The target is a bacterial endonuclease.

Target sequence: MCKLTKWTVYILLCKDSSFYTGITNDLTRRLLQHENGAGAKYTRGRGPFTVIYKALYNNQGDALKEERRIKQLSKSSKIKLTNNYLADKNEKF

Starting binder sequence: SIEDEIDRIAENNPDLMEQVEEAYYDAKDPEETLENFKMRMKYYGFKSKKSKKAAKELEKLFLKMKLEYLKKLQ

This is the structural model for those sequences.
């Protein structure tokens, strides 16, 4: 459904404690690609992965803007962003 | 192969390498790969004249992949 395609901005925590920021139109498929070694060159061999941040956007352009913004953040700012996400999920329980 | 040349250009242009990789992984076919790359270049831009030239070459290679894909569907 092309008019309803959502784009997810996500951050992965890699085994070596590094962060990977990406976007995708199908997070489930993309995570399988990362776990199966068919993901980005930056994530090959760095599994297993944990999703520590995700946000939905109505179009690819807005997702790309946010991806770029997050990649420019310091690691401490990325940690702050991910902590807010994780705290919000816990509050929903 | 076209893919090998794309990889070579991306490896020689670190500011483009991630954009090249990400163009593949959300695409179902070479038509979408080309469109993804063009969208990423629109929002990320270029850091140098070298990168701008490399991005134009990459776009031509992605177009060639699309055309070969479409030819196989005939």
């Amino acid at each position: 459904m092309c008019k309803l395609t959502k784009w997810t901005v996500y951050i992965l925590l890699c085994k070596d404690s590094s962060f990977y920021t990406g976007i995708t139109n199908d997070l489930t498929r993309r995570l399988l690609q990362h776990e199966n070694g068919a993901g980005a060159k930056y994530t090959r061999g760095r599994g297993p992965f944990t999703v520590i941040y995700k946000a939905l956007y109505n179009n690819q352009g807005d997702a790309l803007k946010e991806e770029r913004r997050i990649k420019q953040l310091s690691k401490s700012s990325k940690i702050k962003l991910t902590n807010n996400y994780l705290a919000d999920k816990n509050e929903k329980f | 192969s076209i893919e090998d040349e794309i990889d070579r250009i991306a490896e020689n242009n670190p500011d483009l390498m991630e954009q090249v990789e990400e163009a593949y992984y959300d695409a179902k076919d070479p038509e979408e790969t080309l469109e993804n790359f063009k969208m990423r270049m629109k929002y990320y831009g270029f850091k140098s004249k070298k990168s701008k030239k490399a991005a134009k070459e990459l776009e031509k290679l992605f177009l060639k992949m699309k055309l070969e894909y479409l030819k196989k569907l005939q």

Nothing here was measured in an experiment: the structures and the effects on binding are all computed predictions.

The first variant is E18N, in helix 2 of the binder, where Glu18 lies against the target's Lys71 and forms a salt bridge with it. Computed binding is essentially unchanged, so the starting sequence remains the working design. Asn18 hydrogen-bonds to target Tyr20 and Lys71, and the binder's Asp26 picks up contacts with target Asn25. A neutral amide seems to serve about as well here as a charge.

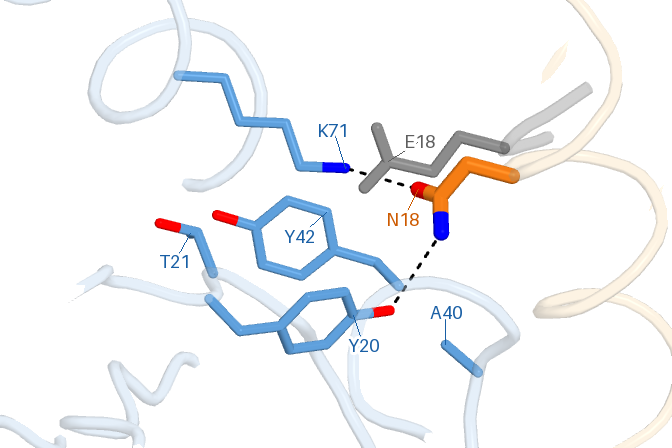
E18N near target Tyr20 and Lys71, with the old side chain in gray, the new one in orange and target residues in blue. Dashes in these pictures mark polar contacts in a single prediction; only those that persist from model to model count as bonds in the text.

Next, D26E is paired with Y44D. Asp26, in helix 2, rests against target Trp7 and Thr24 and hydrogen-bonds to the threonine. Tyr44, in helix 3, lies along target Arg68 and hydrogen-bonds to its backbone and to Glu67. The variant scores below the working design and is dropped. It cannot be placed reliably on the target, so the cause is uncertain, though replacing an aromatic ring with a carboxylate near Glu67 could be costly.

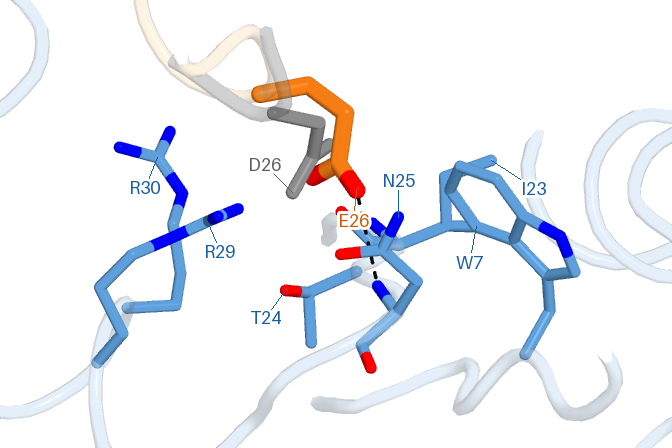
D26E with target Trp7, Thr24, Asn25 and Arg29.

E21D and D26H both fall in helix 2. Glu21 touches target Lys41 and hydrogen-bonds to its backbone, while Asp26 sits against target Trp7 and Thr24. Computed binding goes down, and neither mutation is kept. The model settles on no dependable arrangement, leaving open whether the shorter reach at 21, the ring at 26 or both are responsible.

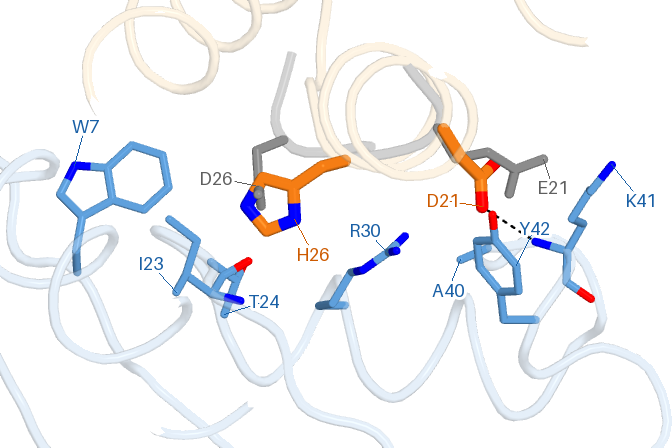
E21D and D26H with target Trp7, Thr24 and Lys41.

E18D shortens the binder side chain that pairs with target Lys71 while preserving its charge. This variant scores level with the working design and is not adopted. Asp18 makes no lasting contact with the target, which suggests that the original salt bridge contributes little.

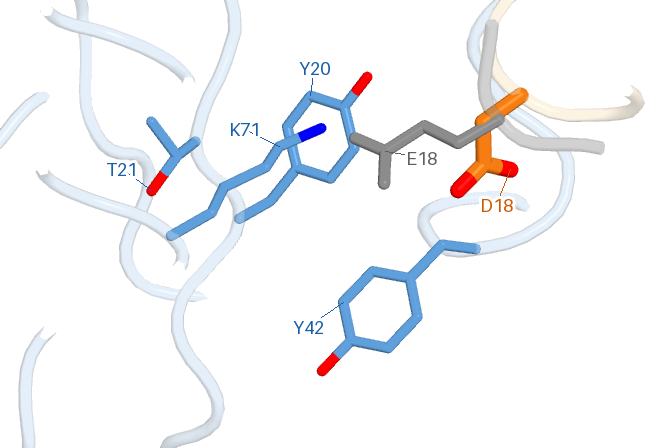
E18D beside target Tyr20 and Lys71.

Y43L and Y44W change neighboring tyrosines in helix 3. Tyr43 covers target Gly61, Leu64 and Lys65, and its backbone hydrogen-bonds to Arg68; Tyr44 engages target Glu67 and Arg68. The pair is predicted to weaken binding, so both tyrosines stay. No trustworthy pose emerges. Leucine lacks the flat ring and tryptophan is bulkier and lacks the hydroxyl, so either might fit this target helix poorly.

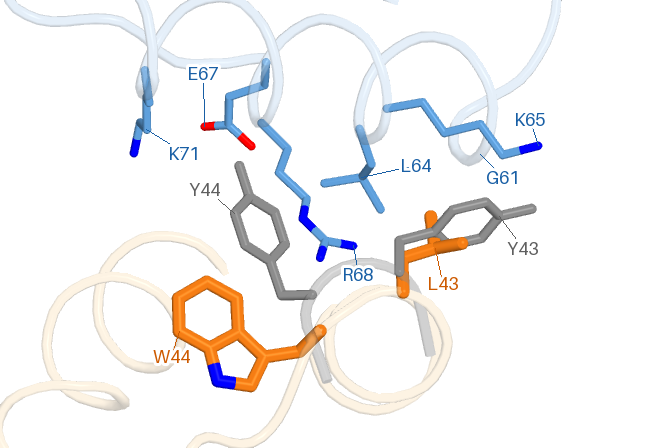
Y43L and Y44W with target Gly61, Leu64, Lys65, Glu67 and Arg68.

Y25I replaces a helix 2 tyrosine that spreads over target Arg30 and the Ala38 to Ala40 loop, hydrogen-bonding to the Gly39 backbone and to Arg44. Predicted binding hardly moves, and Tyr25 is retained. Ile25 touches only Arg30, so the ring's contacts with the loop may be worth less than their extent suggests.

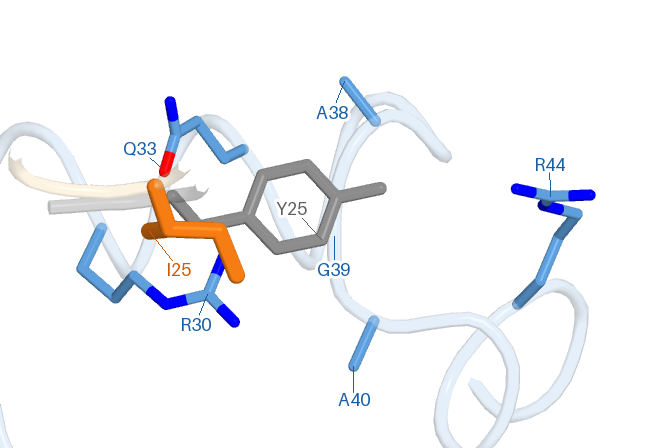
Y25I with target Arg30, Ala38, Gly39, Ala40 and Arg44.

E18M and D26R replace two binder carboxylates, one paired with target Lys71 and the other set against target Trp7 and Thr24. The combination is computed to be unfavorable and is set aside. There is no reliable complex from which to read contacts. A long, positive side chain near target Arg29 and Arg30 is a plausible liability, but its effect cannot be separated from the methionine's.

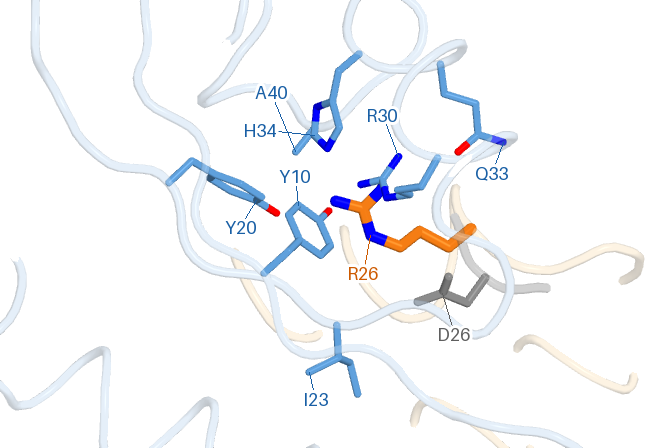
D26R, with the variant superimposed on the earlier design's pose, among target Tyr20, Ile23, Arg30 and Gln33.

E35H alters a helix 3 glutamate that has no consistent partner on the target. Computed binding goes up, and this variant becomes the working design. His35 hydrogen-bonds to target Gln60, while the bond from binder Tyr25 to target Arg44 disappears. The gain probably comes from giving an idle position a polar partner, since an imidazole can either donate to or accept from a glutamine amide.

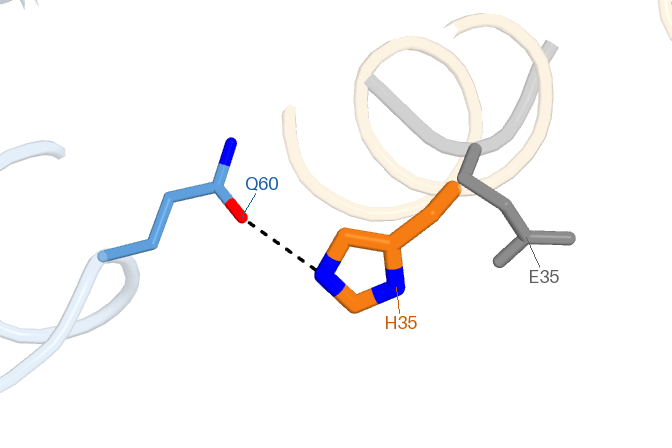
E35H next to target Gln60.

D26N exchanges a carboxylate for an amide of nearly the same size. In the working design, the binder's Asp26 touches target Trp7, Thr24 and Asn25, hydrogen-bonds with the latter two and forms a salt bridge with Arg29. The mutation is predicted to strengthen binding and is carried forward. Asn26 keeps the Trp7 and Thr24 contacts, gives up Asn25 and Arg29, and hydrogen-bonds to the backbone of target Ile23. Binder Tyr25 also gains contact with target Gln33 and Ala38 while leaving Ala40. Unlike aspartate, asparagine can donate a hydrogen bond to a backbone carbonyl, which may matter more here than the salt bridge.

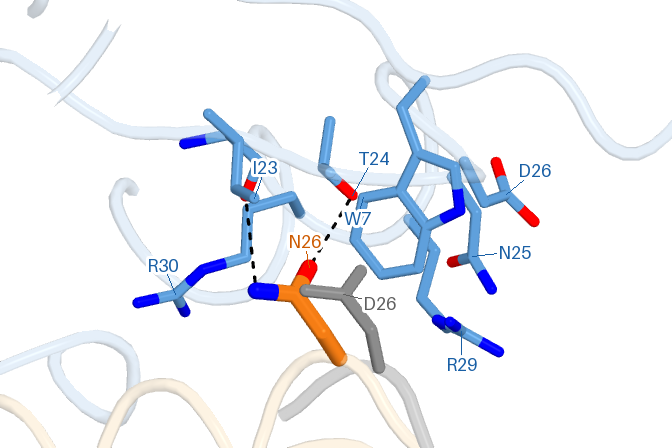
D26N with target Trp7, Ile23, Thr24, Asn25 and Arg29.

N26Y puts an aromatic ring in place of that asparagine, with its hydrogen bonds to target Ile23 and Thr24. The variant scores far below the working design, so Asn26 stays. Tyr26 lies against target Trp7, Ile23 and Thr24 and finds hydrogen bonds to Gln60 and, through its backbone, Arg29. However, the asparagine's bonds are gone, and binder Glu21 loses hold of target Lys41. The bulky ring likely disturbs how helix 2 sits.

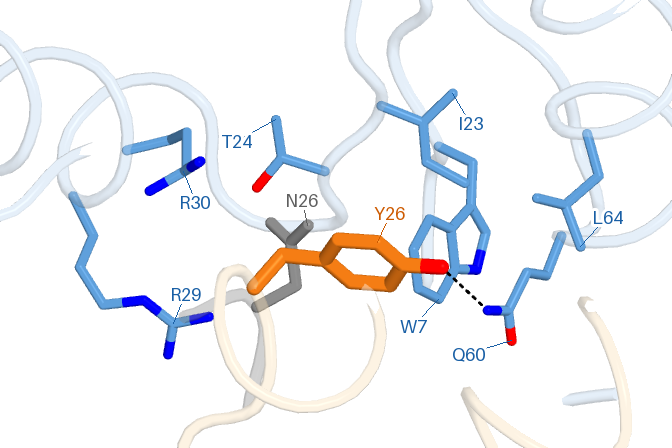
N26Y among target Trp7, Ile23, Thr24, Arg29 and Gln60.

K72A trims a lysine in the binder's helix 4 that makes no stable contact with the target. The computed effect is neutral, and the mutation is not kept. Ala72 does not engage the target either, and although binder Glu21 no longer leans on target Lys41, that seems to matter little.

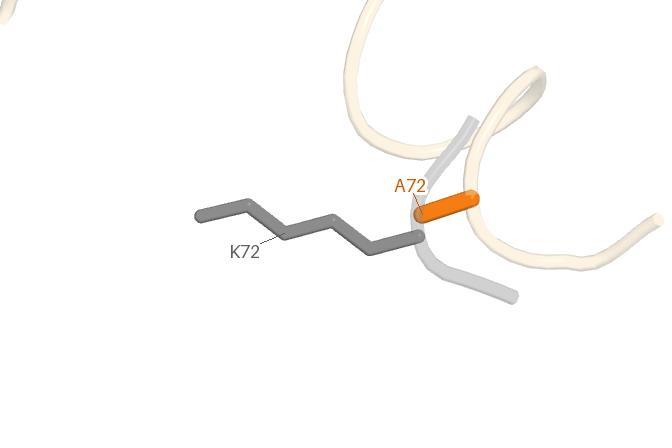
K72A, with no target residue near enough to draw.

Y25L returns to the binder's Tyr25, which now contacts target Arg30, Gln33, Ala38 and Gly39 and hydrogen-bonds to the Ala38 backbone. Computed binding stays about where it was, and the working design is unchanged. Leu25 loses Ala38 but still reaches the others and preserves the hydrogen bond from its own backbone to Gln33. An aliphatic side chain apparently covers enough of this surface.

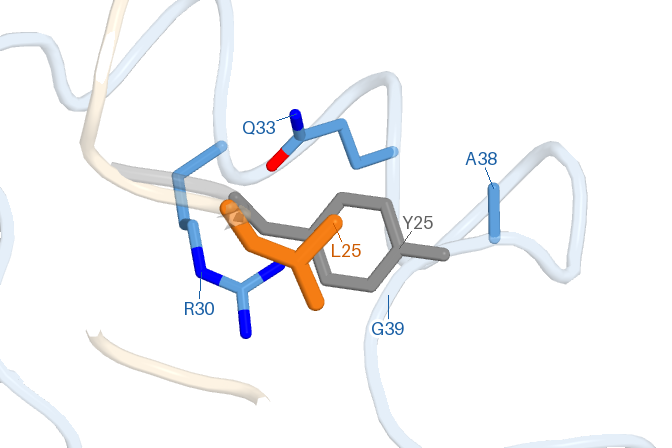
Y25L with target Arg30, Gln33, Ala38 and Gly39.

E18N is now combined with K28L. The binder's Glu18 pairs with target Lys71 but also lies near the like-charged Glu67, and Lys28, in the loop after helix 2, only grazes target Arg29. This variant scores above the working design and replaces it. Asn18 hydrogen-bonds to target Tyr20 and Lys71, and Leu28 settles against Arg29, although binder Arg40 now lies near the positive Lys71. Each mutation may relieve some repulsion, and leucine suits the aliphatic stretch of an arginine. The earlier neutral result for E18N hints at a role for Leu28, but the background has changed and K28L is not tested alone.

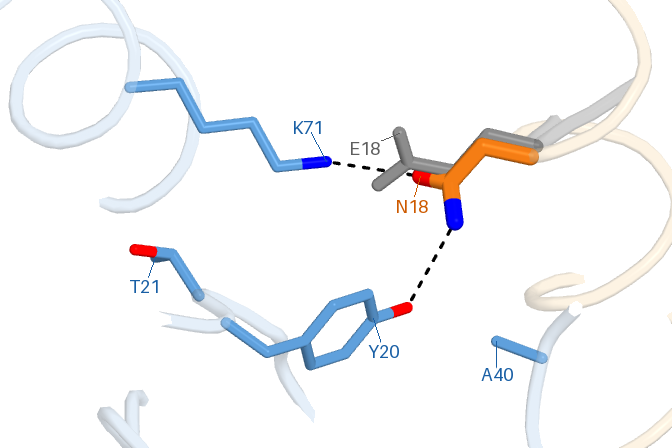
E18N with target Tyr20, Thr21, Ala40 and Lys71.

E22K comes together with Y44A. Glu22, in helix 2, hydrogen-bonds to target Tyr20 and forms a salt bridge with Arg30, though it is also close to Glu67. Binder Tyr44 lies against target Glu67 and Arg68 and hydrogen-bonds to both. Computed binding goes down sharply, and the variant is discarded. It has no reliable pose. Reversing the charge beside Arg30 and removing the tyrosine ring could each do harm, and their shares are unknown.

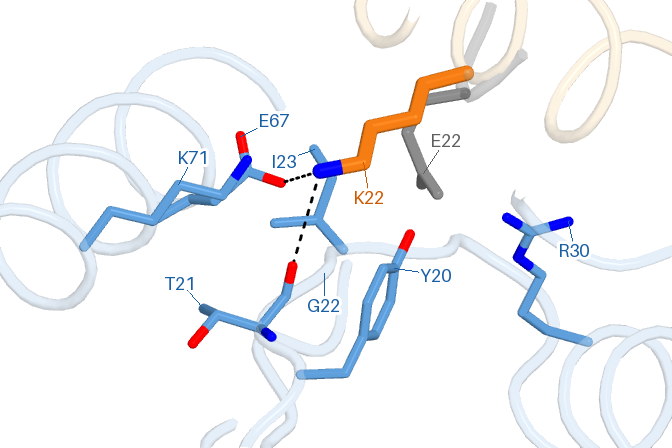
E22K with target Tyr20, Arg30, Glu67 and Lys71.

Y25T and N36M replace the binder tyrosine that lies over target Gln33, Ala38 and Gly39, and a helix 3 asparagine that hydrogen-bonds to target Gln60. Together they are computed to be strongly unfavorable and are not retained. Thr25 hydrogen-bonds to target Arg30 and keeps the backbone bond to Gln33. Met36 leaves Gln60 and lies against target Trp7, which binder Asn26 no longer touches. The methionine may be displacing Asn26 from Trp7, though this variant alone cannot assign the loss.

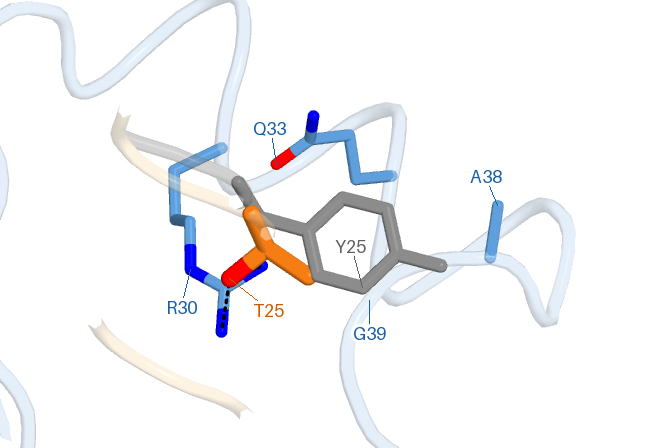
Y25T near target Arg30, Gln33, Ala38 and Gly39.

E3K, in helix 1, and M17E, in helix 2, change two binder residues with no persistent target contact. The pair is predicted to strengthen binding, and both mutations join the working design. Glu17 forms a salt bridge with target Lys41, while Lys3 still has no partner on the target. The new charge pair is the more obvious explanation, but an indirect contribution from Lys3 cannot be excluded.

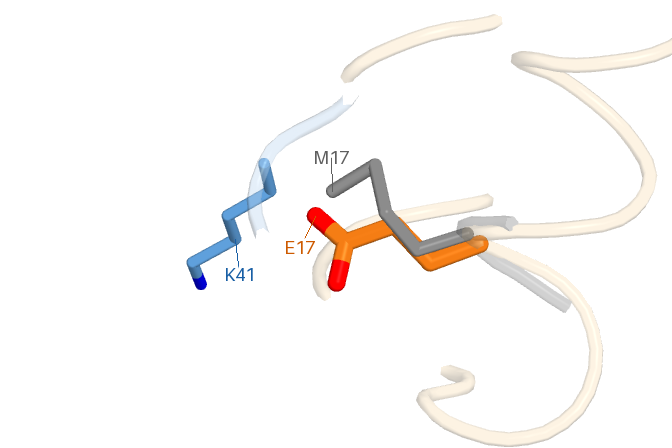
M17E beside target Lys41.

Y25T is then made alone, removing the ring that contacts target Arg30, Gln33, Ala38 and Gly39. It scores about the same as the working design, which keeps its tyrosine. Thr25 touches and hydrogen-bonds to Arg30 and maintains the backbone bond to Gln33. Since threonine is tolerated, the earlier large loss probably came from N36M or from the combination.

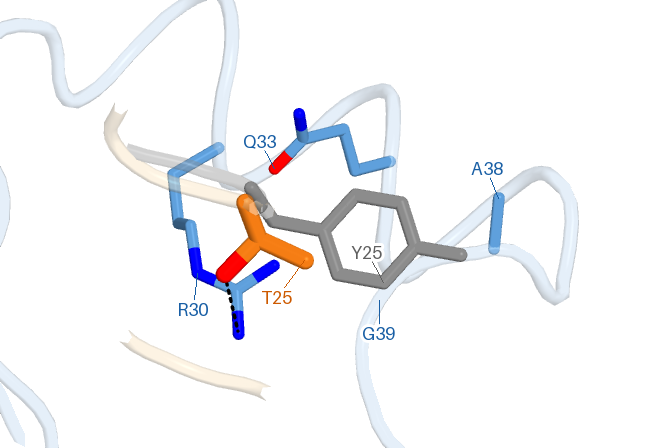
Y25T with target Arg30, Gln33, Ala38 and Gly39.

N26D restores the starting aspartate where the binder's Asn26 rests on target Trp7 and Thr24 and hydrogen-bonds to Thr24 and the Ile23 backbone. Computed binding goes down by a large margin, so the asparagine remains. Asp26 recovers target Asn25 and the Arg29 salt bridge but loses the Ile23 bond. Binder Tyr25 lets go of target Gln33 and shifts its hydrogen bond from the Ala38 backbone to that of Gly39. This largely mirrors D26N and supports the inference that the site prefers a small hydrogen-bond donor.

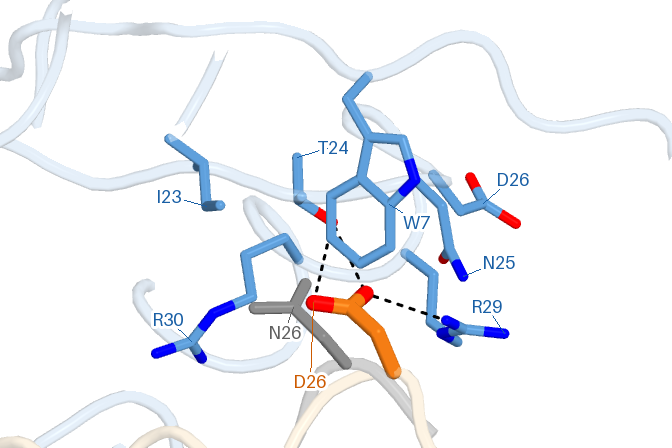
N26D with target Trp7, Ile23, Thr24, Asn25 and Arg29.

The best design overall carries E3K, M17E, E18N, D26N, K28L and E35H. It scores far above the starting design, and its interface is predicted with confidence.

Final binder sequence: SIKDEIDRIAENNPDLENQVEEAYYNALDPEETLHNFKMRMKYYGFKSKKSKKAAKELEKLFLKMKLEYLKKLQ

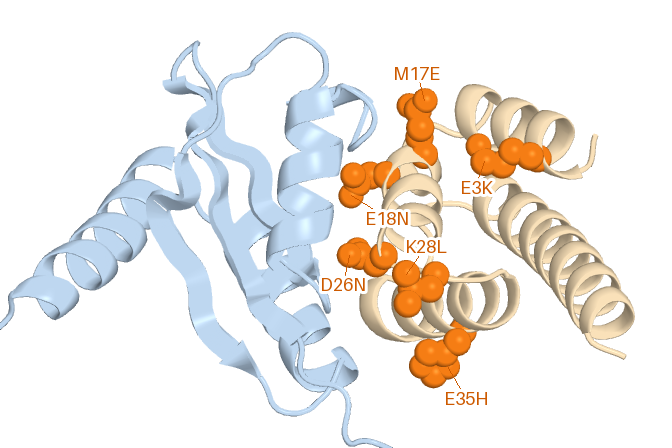
The whole final complex, with the target in pale blue, the binder in pale orange and side chains that differ from the start as orange spheres.

The predictions favor a binder that meets this target with helices 2 and 3. The clearest preference is at binder position 26, for an asparagine that fits against target Trp7 and bonds to Thr24 and the Ile23 backbone. Polar side chains facing target Gln60 are also favored: histidine at 35 and, on less direct evidence, asparagine at 36. The best design also offers an acid at 17 to target Lys41, an amide at 18 to Tyr20 and Lys71, and a leucine at 28 to Arg29, though each arrived as part of a pair.

Much of the remaining modelled interface is inherited. Binder Glu21 bonds to the backbone of target Lys41, and binder Glu22 engages target Tyr20 and Arg30. In helix 3, Met39, Arg40, Tyr43 and Tyr44 cover the target helix from Gln60 to Arg68, supplying nonpolar surface and polar partners for Glu67. Paired mutations that include position 21, 22, 43 or 44 all lower predicted binding, so those residues are best kept, even though their individual contributions are unresolved. Position 25 is more forgiving and accepts isoleucine, leucine or threonine, and position 18 needs no charge. The predictions argue most firmly against aspartate or tyrosine at 26, and more tentatively against other large side chains there, methionine at 36 and a positive charge at 22.